# Recognition of a Glutaredoxin by a Minibinder

The target was glutaredoxin from a Myxococcales bacterium.

Target sequence: MSDAVETLAALFFETGKAHHEAFIATDGADPDWPIWYAAHVHAPIAKLLEGDHTRTELVVAFVDAAAEHEARAPDEPWAEFYAKYFCERYVCEPDESLALYYTPTCPFCIRVLRVIEQLGIDVELRNVWADDQYRAELVEARGRATVPVLRCTSRERDRWMPESADIIRYLGERFETASNSAEKTVS

Starting binder sequence: GSKYSKEEKIALVMRIMEKIEEAGLSLEDPEAWVRILEDNPEEKEAIIEYFREHGEFYGYDDILEELES

Predicted structure:
Amino acid sequence: MSDAVETLAALFFETGKAHHEAFIATDGADPDWPIWYAAHVHAPIAKLLEGDHTRTELVVAFVDAAAEHEARAPDEPWAEFYAKYFCERYVCEPDESLALYYTPTCPFCIRVLRVIEQLGIDVELRNVWADDQYRAELVEARGRATVPVLRCTSRERDRWMPESADIIRYLGERFETASNSAEKTVS
Amino acid sequence: GSKYSKEEKIALVMRIMEKIEEAGLSLEDPEAWVRILEDNPEEKEAIIEYFREHGEFYGYDDILEELES
């Protein structure tokens, strides 16, 4: 589970507890719960999601997440399901783990490694010259051992992104925008 | 052999990639490499040798073919 999913799940779990306390007289029952949830999380969720989101947008997101949970995975804990739902839609930091298949002397790989360092992001480095298994995985997935390739792995997806230019664009769009948003706060 | 060491070839490829991007061109466009290396035959030769020697750059065969043409 990614850091973003875990953080959102913790927020949603806390929200559920707070909501039940607020509605103790009805044992937590509240037909308008998405409105209450949206109002409750609006401030703390702002630094976890990309962009600005109105309370109305959050209400819609909670309604849609609830419908999707009921339809697809009703036995899954709701806070974790909603967290994944929100991450897929509103966070450039999905529950994916990132691994770079590379060689240390490839100029295209070196460019990607520099971007990873500049962005300060957590990417597992898989040197295909150091471990034949990495080379074999790349051949099985891609049909050839061409590097660099960024592997994006989550519970439901296993994506392979070739081409250094595409990898750099993806990492920049995903992580540089989030960093710039964090810099808006003045102290 | 080339007049460039392996490390010098790597640095050269990276510098040319930077020049291609600075010119607003695509690294995936073989014509971009030809244009940037047009006036630098020693550098062109070194890059051709590097791409031939290092199979890990497979996927840029079109670039190598265009440079050799």
């Amino acid at each position: 589970m990614s850091d973003a999913v875990e953080t959102l799940a913790a927020l949603f779990f806390e929200t559920g507890k707070a909501h039940h306390e607020a509605f103790i007289a009805t044992d937590g029952a509240d037909p308008d719960w998405p409105i209450w949830y949206a109002a409750h999380v609006h401030a703390p969720i702002a630094k976890l999601l990309e962009g600005d989101h109105t309370r109305t947008e959050l209400v819609v997101a909670f309604v849609d997440a609830a419908a999707e949970h009921e339809a697809r995975a009703p036995d899954e804990p709701w806070a974790e399901f909603y967290a994944k739902y929100f991450c897929e839609r509103y966070v450039c930091e999905p529950d994916e783990s990132l691994a770079l298949y590379y060689t240390p002397t490839c100029p295209f790989c070196i460019r990607v490694l520099r971007v990873i360092e500049q962005l300060g992001i957590d990417v597992e480095l898989r040197n295909v010259w150091a471990d034949d298994q990495y080379r074999a995985e790349l051949v099985e997935a891609r049909g050839r051992a061409t590097v660099p390739v960024l592997r994006c792995t989550s519970r439901e997806r296993d994506r392979w992104m070739p081409e250094s230019a595409d990898i750099i664009r993806y990492l920049g769009e995903r992580f540089e925008t989030a960093s710039n948003s964090a810099e808006k706060t003045v102290s | 052999g080339s007049k460039y060491s392996k490390e010098e070839k790597i640095a050269l490829v990276m510098r040319i990639m930077e020049k291609i991007e600075e010119a607003g061109l695509s690294l995936e466009d073989p014509e971009a490499w030809v244009r940037i290396l047009e006036d630098n035959p020693e550098e062109k030769e070194a890059i051709i040798e590097y791409f031939r020697e290092h199979g890990e750059f497979y996927g840029y065969d079109d670039i190598l073919e265009e440079l050799e043409s």

All structures and outcomes here were predicted by computation, and none was measured.

## The first helix and target Pro107

Round 1 mutated binder Met14, which lay against target Pro107, Ile110 and Arg111, to Asn. The variant ranked worse than the starting design, which remained the baseline. No reliable pose emerged, perhaps because a short, polar amide was a poor cover for this largely nonpolar patch.

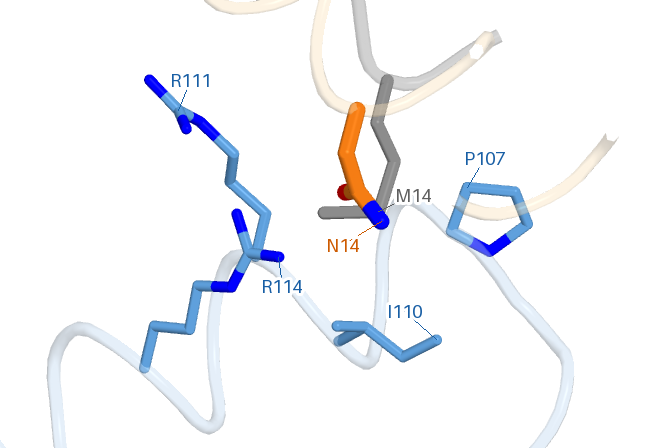
Met14 to Asn near target Pro107, Ile110 and Arg111, with the old side chain gray, the new one orange and target residues blue. Throughout, dashed lines are the polar contacts of just the one model drawn; some don't hold up in repeat predictions, and the text doesn't count them.

## The fourth helix

Round 2 changed binder Tyr60 to Lys and Asp61 to Glu. The tyrosine had rested on target Phe108, while the aspartate had no consistent partner. Predicted affinity increased, and both mutations entered the baseline. Lys60 kept the Phe108 contact and formed a salt bridge with target Glu163, while Glu61 paired with target Arg144. Nearby, binder Phe57 gained contact with target Ala145 and Val147, and binder Tyr58 with target Pro107. Charge pairing or closer packing may have helped, but neither mutation could be credited alone.

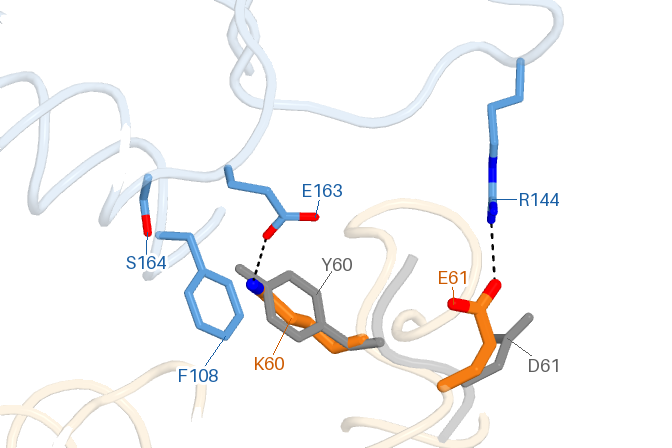
Tyr60 to Lys and Asp61 to Glu, with target Phe108, Arg144 and Glu163.

In round 3, binder Glu61, the partner of target Arg144, was mutated to Met. This design scored above the baseline and replaced it. Met61 made no lasting contact with the target, so the salt bridge appeared dispensable, although the contacts did not explain the gain.

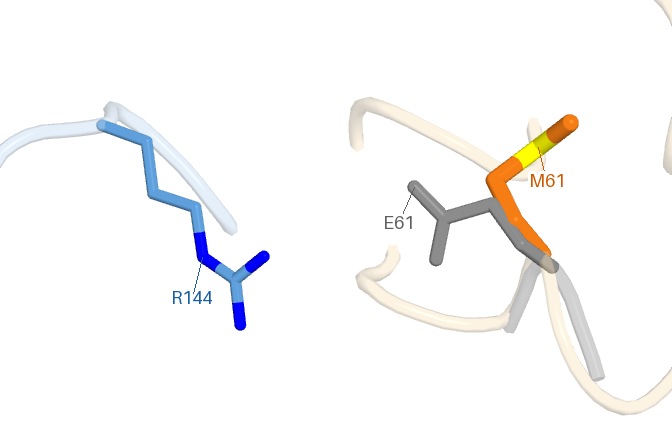
Glu61 to Met beside target Arg144.

## The end of the third helix

Round 4 changed binder Phe57 to His. The phenyl ring had nestled among target Thr103, Val128, Trp129, Ala145 and Val147, and the backbones of Phe57 and Val147 were hydrogen-bonded. By the model, the variant was less likely to bind and was set aside. His57 preserved the hydrogen bond but lost the packing, suggesting that a smaller, more polar ring suited this hydrophobic pocket poorly.

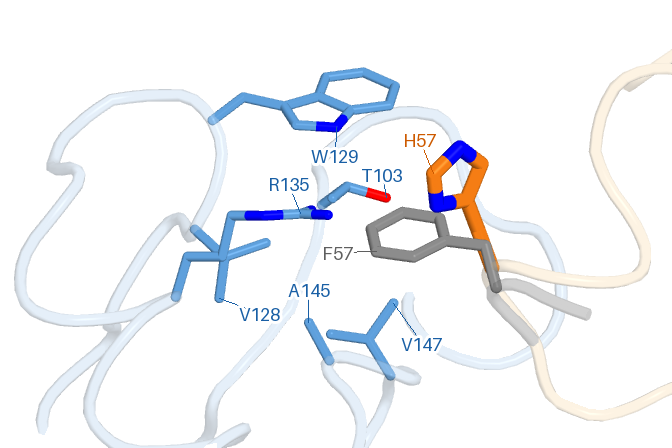
Phe57 to His among target Thr103, Val128, Trp129, Ala145 and Val147.

Binder Tyr58, which covered target Cys106, Pro107, Phe108 and Val147, was mutated to Ser in round 5. Predicted affinity decreased, and the tyrosine stayed. Serine reached only Phe108, and binder Phe57 lost touch with target Ala145. The large ring probably both filled space and helped seat its neighbor.

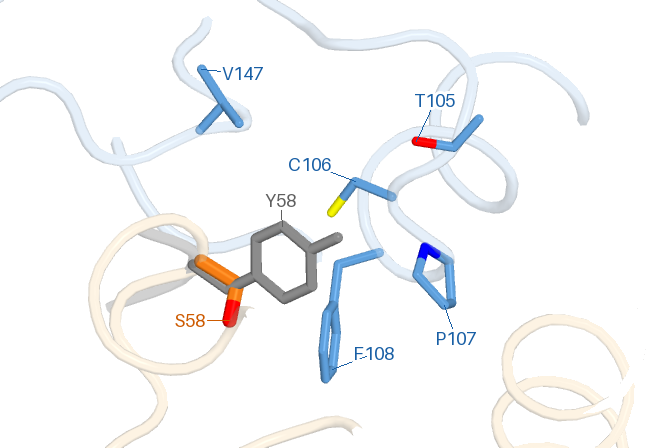
Tyr58 to Ser, with target Cys106, Pro107, Phe108 and Val147.

## Around target Arg111 and Thr146

Round 6 combined binder Met17 to Lys with Glu56 to Lys. Met17, in the first helix, had lain across target Pro107, Phe108 and Arg111, whereas Glu56, in the third, only grazed target Thr146. The pair scored far below the baseline and was dropped. The variant could not be placed with confidence. A positive charge on nonpolar surface beside Arg111 was a plausible cause, though the mutations were not tested separately.

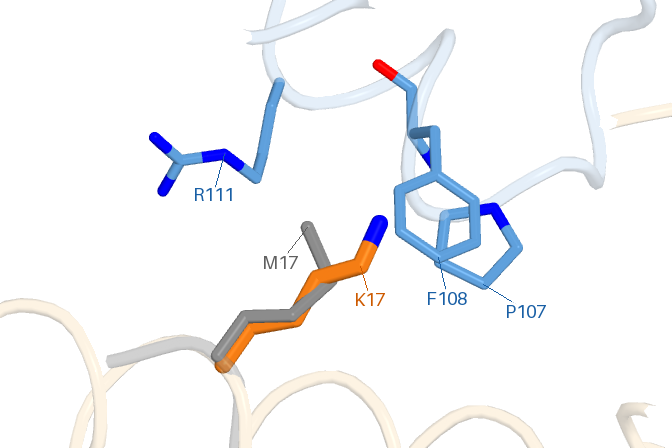
Met17 to Lys, overlaid on the earlier design's pose, with target Pro107, Phe108 and Arg111.

Round 7 mutated binder Gly59, a loop residue that brushed target Thr146 and Glu163, to Thr. Predicted affinity decreased sharply, so glycine was retained. The binding pose became uncertain. A branched side chain may have crowded the target or distorted the turn between the third and fourth helices, since glycine allows backbone angles that threonine resists.

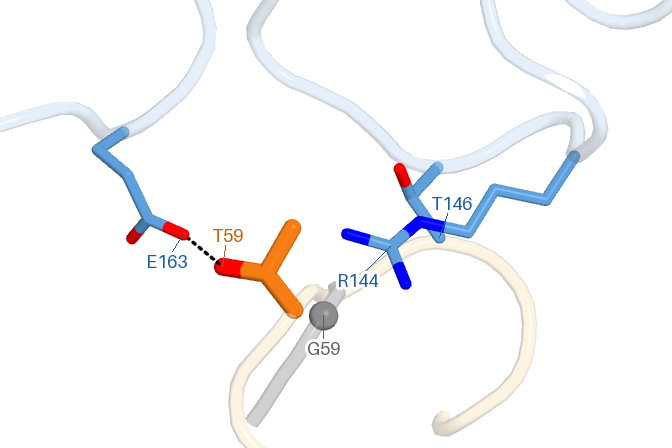
Gly59 to Thr near target Arg144, Thr146 and Glu163.

In round 8, binder Leu27, which leaned on target Arg111 from another loop, was changed to Val. The design ranked better and became the baseline. Val27 only skimmed target Arg111 and Ala165, but binder Ile10 now met target Pro107, binder Met14 reached Arg111, and binder Glu28 hydrogen-bonded to the backbone of target Asp166. The smaller side chain may have let the surrounding interface settle.

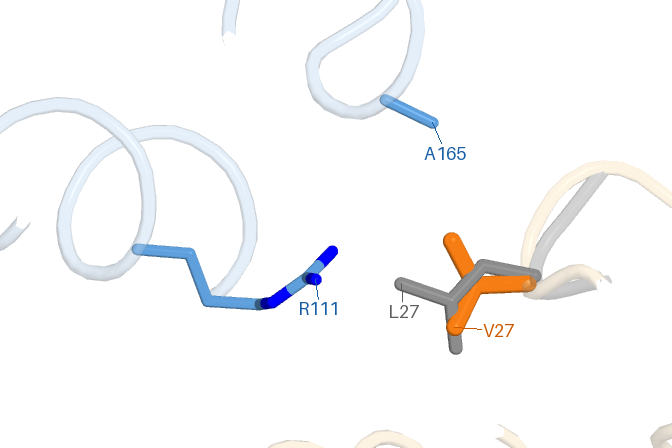
Leu27 to Val beside target Arg111 and Ala165.

## Target Thr105 to Phe108 and the flanking loops

Round 9 paired binder Tyr50 to Met with Tyr58 to Gln. Both third-helix rings had touched target Pro107, and Tyr58 also met target Cys106, Phe108 and Val147. The variant ranked far worse and was discarded. Met50 still reached Pro107, but Gln58 merely brushed target Thr146, and binder Phe57 lost its backbone bond to Val147. These changes pointed toward position 58, as in round 5, without excluding a cost at position 50.

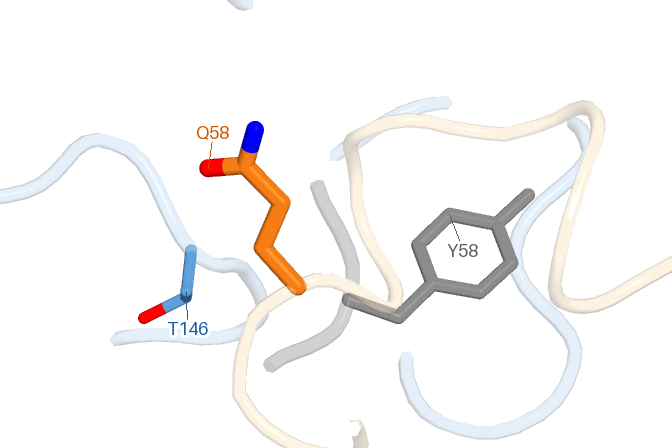
Tyr58 to Gln near target Thr146, with the old binder overlaid on the new pose.

Round 10 changed binder Ile10 to Ser and Lys60 to Arg. Ile10, in the first helix, had contacted target Thr105 and Pro107, while Lys60 spanned target Phe108 and Glu163. The model made binding much less likely, and neither mutation was kept. Ser10 hardly reached Thr105, and Arg60 stayed on Phe108 without the salt bridge, despite its positive charge. Either loss could have contributed.

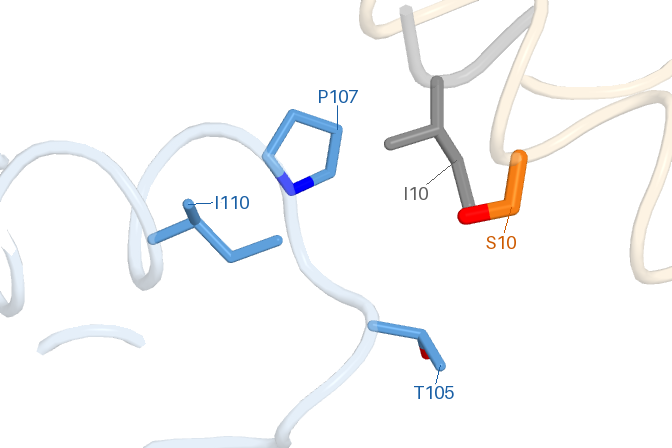
Ile10 to Ser, with target Thr105, Pro107 and Ile110.

Round 11 introduced binder Phe57 to Pro and Tyr58 to Arg, replacing the rings in the target's Trp129 pocket and over its Cys106 to Phe108 segment. The result scored far below the baseline, which stood. No dependable pose was found. Losing both aromatic surfaces was the likely reason, and proline may also have disturbed the backbone next to target Val147.

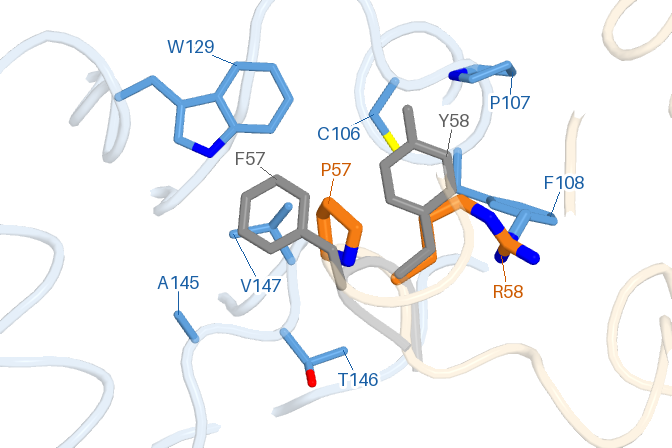
Phe57 to Pro and Tyr58 to Arg, with target Cys106, Pro107, Phe108, Trp129 and Val147.

Binder Lys6, in the first helix, had no persistent target contact in the baseline when round 12 mutated it to Phe. Predicted affinity decreased, and lysine remained. Phe6 did settle against target Thr105, so the contacts left the decline unexplained. A charged residue may simply have suited this peripheral site better.

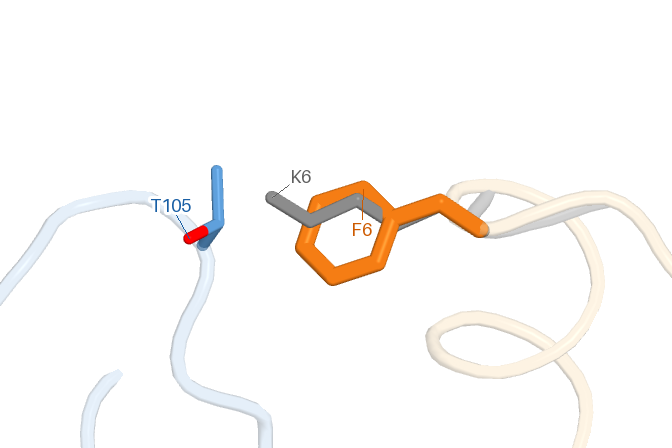
Lys6 to Phe beside target Thr105.

Round 13 changed only binder Lys60, which lay on target Phe108 and paired with target Glu163, to Ser. The design ranked far worse and was not carried forward. Ser60 still touched Phe108, but the salt bridge vanished, and binder Ile10 slipped from target Pro107. Tyrosine and arginine had also lacked this bridge, which supported its importance.

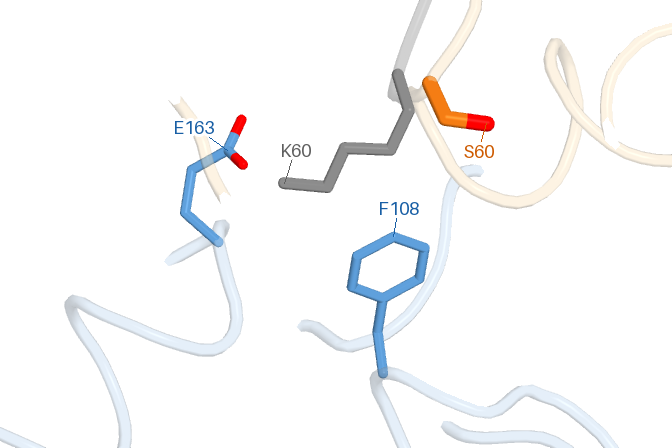
Lys60 to Ser, with target Phe108 and Glu163.

Round 14 combined binder Met14 to Leu with Phe51 to Met. Met14 had touched target Pro107, Ile110 and Arg111, and Phe51, in the third helix, had met target Phe108. Predicted affinity increased, and both mutations joined the baseline. Leu14 held Pro107 and Ile110 but released Arg111, while Met51 stayed against Phe108. A better hydrophobic fit was possible, but no new contact explained the gain or showed which mutation supplied it.

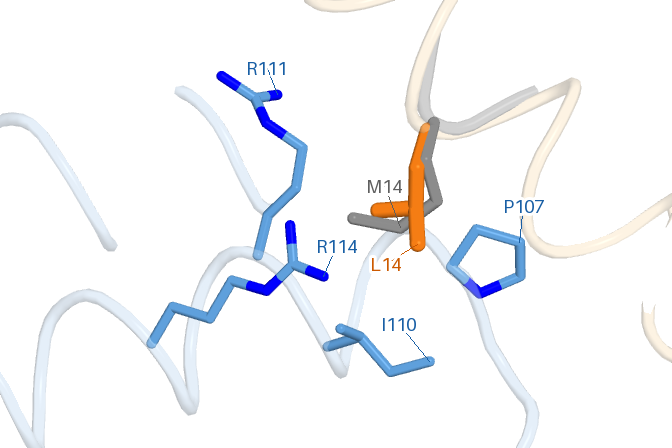
Met14 to Leu near target Pro107, Ile110 and Arg111.

In round 15, binder Phe57, still in the pocket lined by target Val128, Trp129 and Val147, was mutated to Trp. The variant scored below the baseline and was set aside. Like histidine, tryptophan kept the backbone hydrogen bond but lost the packing. Its ring system was probably too bulky, implying that the pocket selected for shape as well as hydrophobicity.

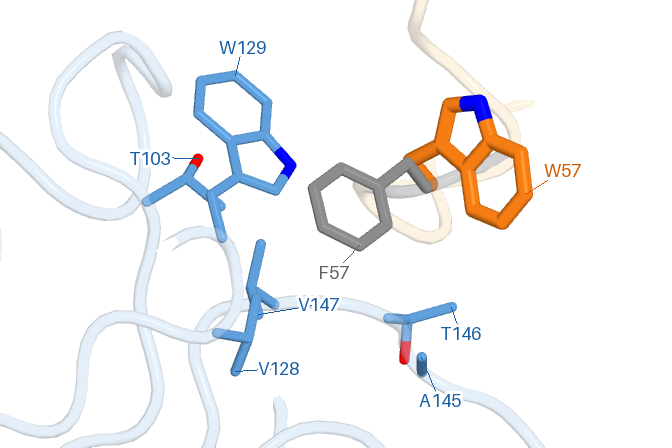
Phe57 to Trp among target Thr103, Val128, Trp129, Ala145 and Val147.

Round 16 changed binder Tyr50 to Val and Met51 to Ile, where the old residues had rested on target Pro107 and Phe108, respectively. Predicted affinity decreased steeply, leaving the baseline unchanged. Neither new residue held a contact, and binder Tyr58 parted from target Val147. These β-branched side chains probably lacked the reach, and may also have weakened the helix.

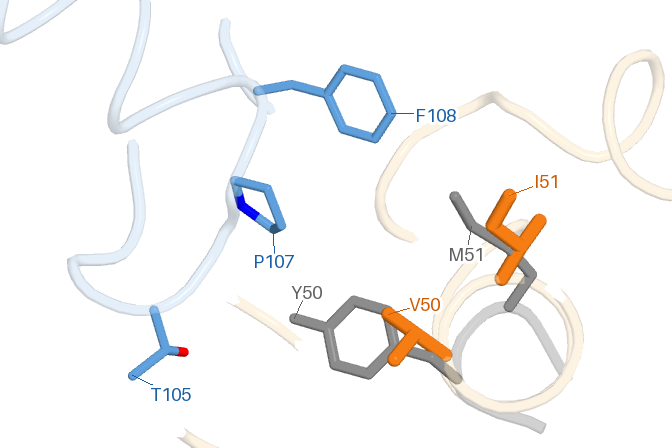
Tyr50 to Val and Met51 to Ile, with target Thr105, Pro107 and Phe108.

## The interface as a whole

The best design came from round 14 and ranked far better than the start. It carried Met14 to Leu, Leu27 to Val, Phe51 to Met, Tyr60 to Lys and Asp61 to Met.

Final binder sequence: GSKYSKEEKIALVLRIMEKIEEAGLSVEDPEAWVRILEDNPEEKEAIIEYMREHGEFYGKMDILEELES

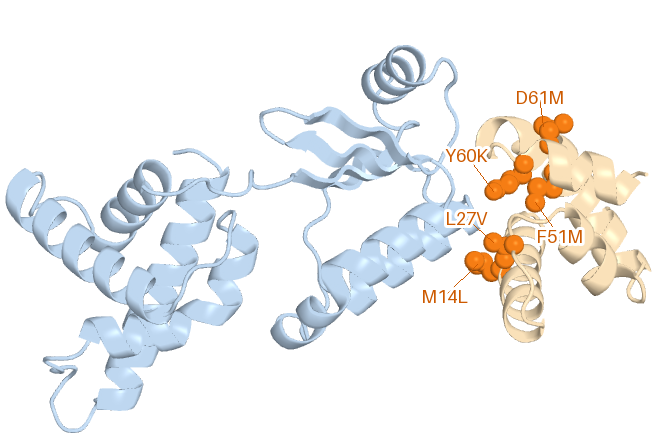
The final complex, with the target pale blue, the binder pale orange and side chains that differ from the start as orange spheres.

The predictions favored a broad nonpolar cover over target Pro107 and Phe108, supplied by binder Ile10, Val13, Leu14, Met17, Trp33, Tyr50 and Met51. They preferred phenylalanine at binder position 57, filling the pocket beside target Trp129 with its backbone bonded to target Val147, followed by tyrosine at 58 and glycine at 59. At the edges, binder Lys60 paired with target Glu163, and binder Glu21, which was never varied, paired with target Arg111.

The predictions disfavored designs with polar or charged replacements in the nonpolar cover, short branched residues at both 50 and 51, other rings at 57, or threonine in the turn at 59. Extra peripheral contacts were no guarantee of improvement, since the model preferred the binder without a salt bridge from position 61 or a phenyl ring at position 6.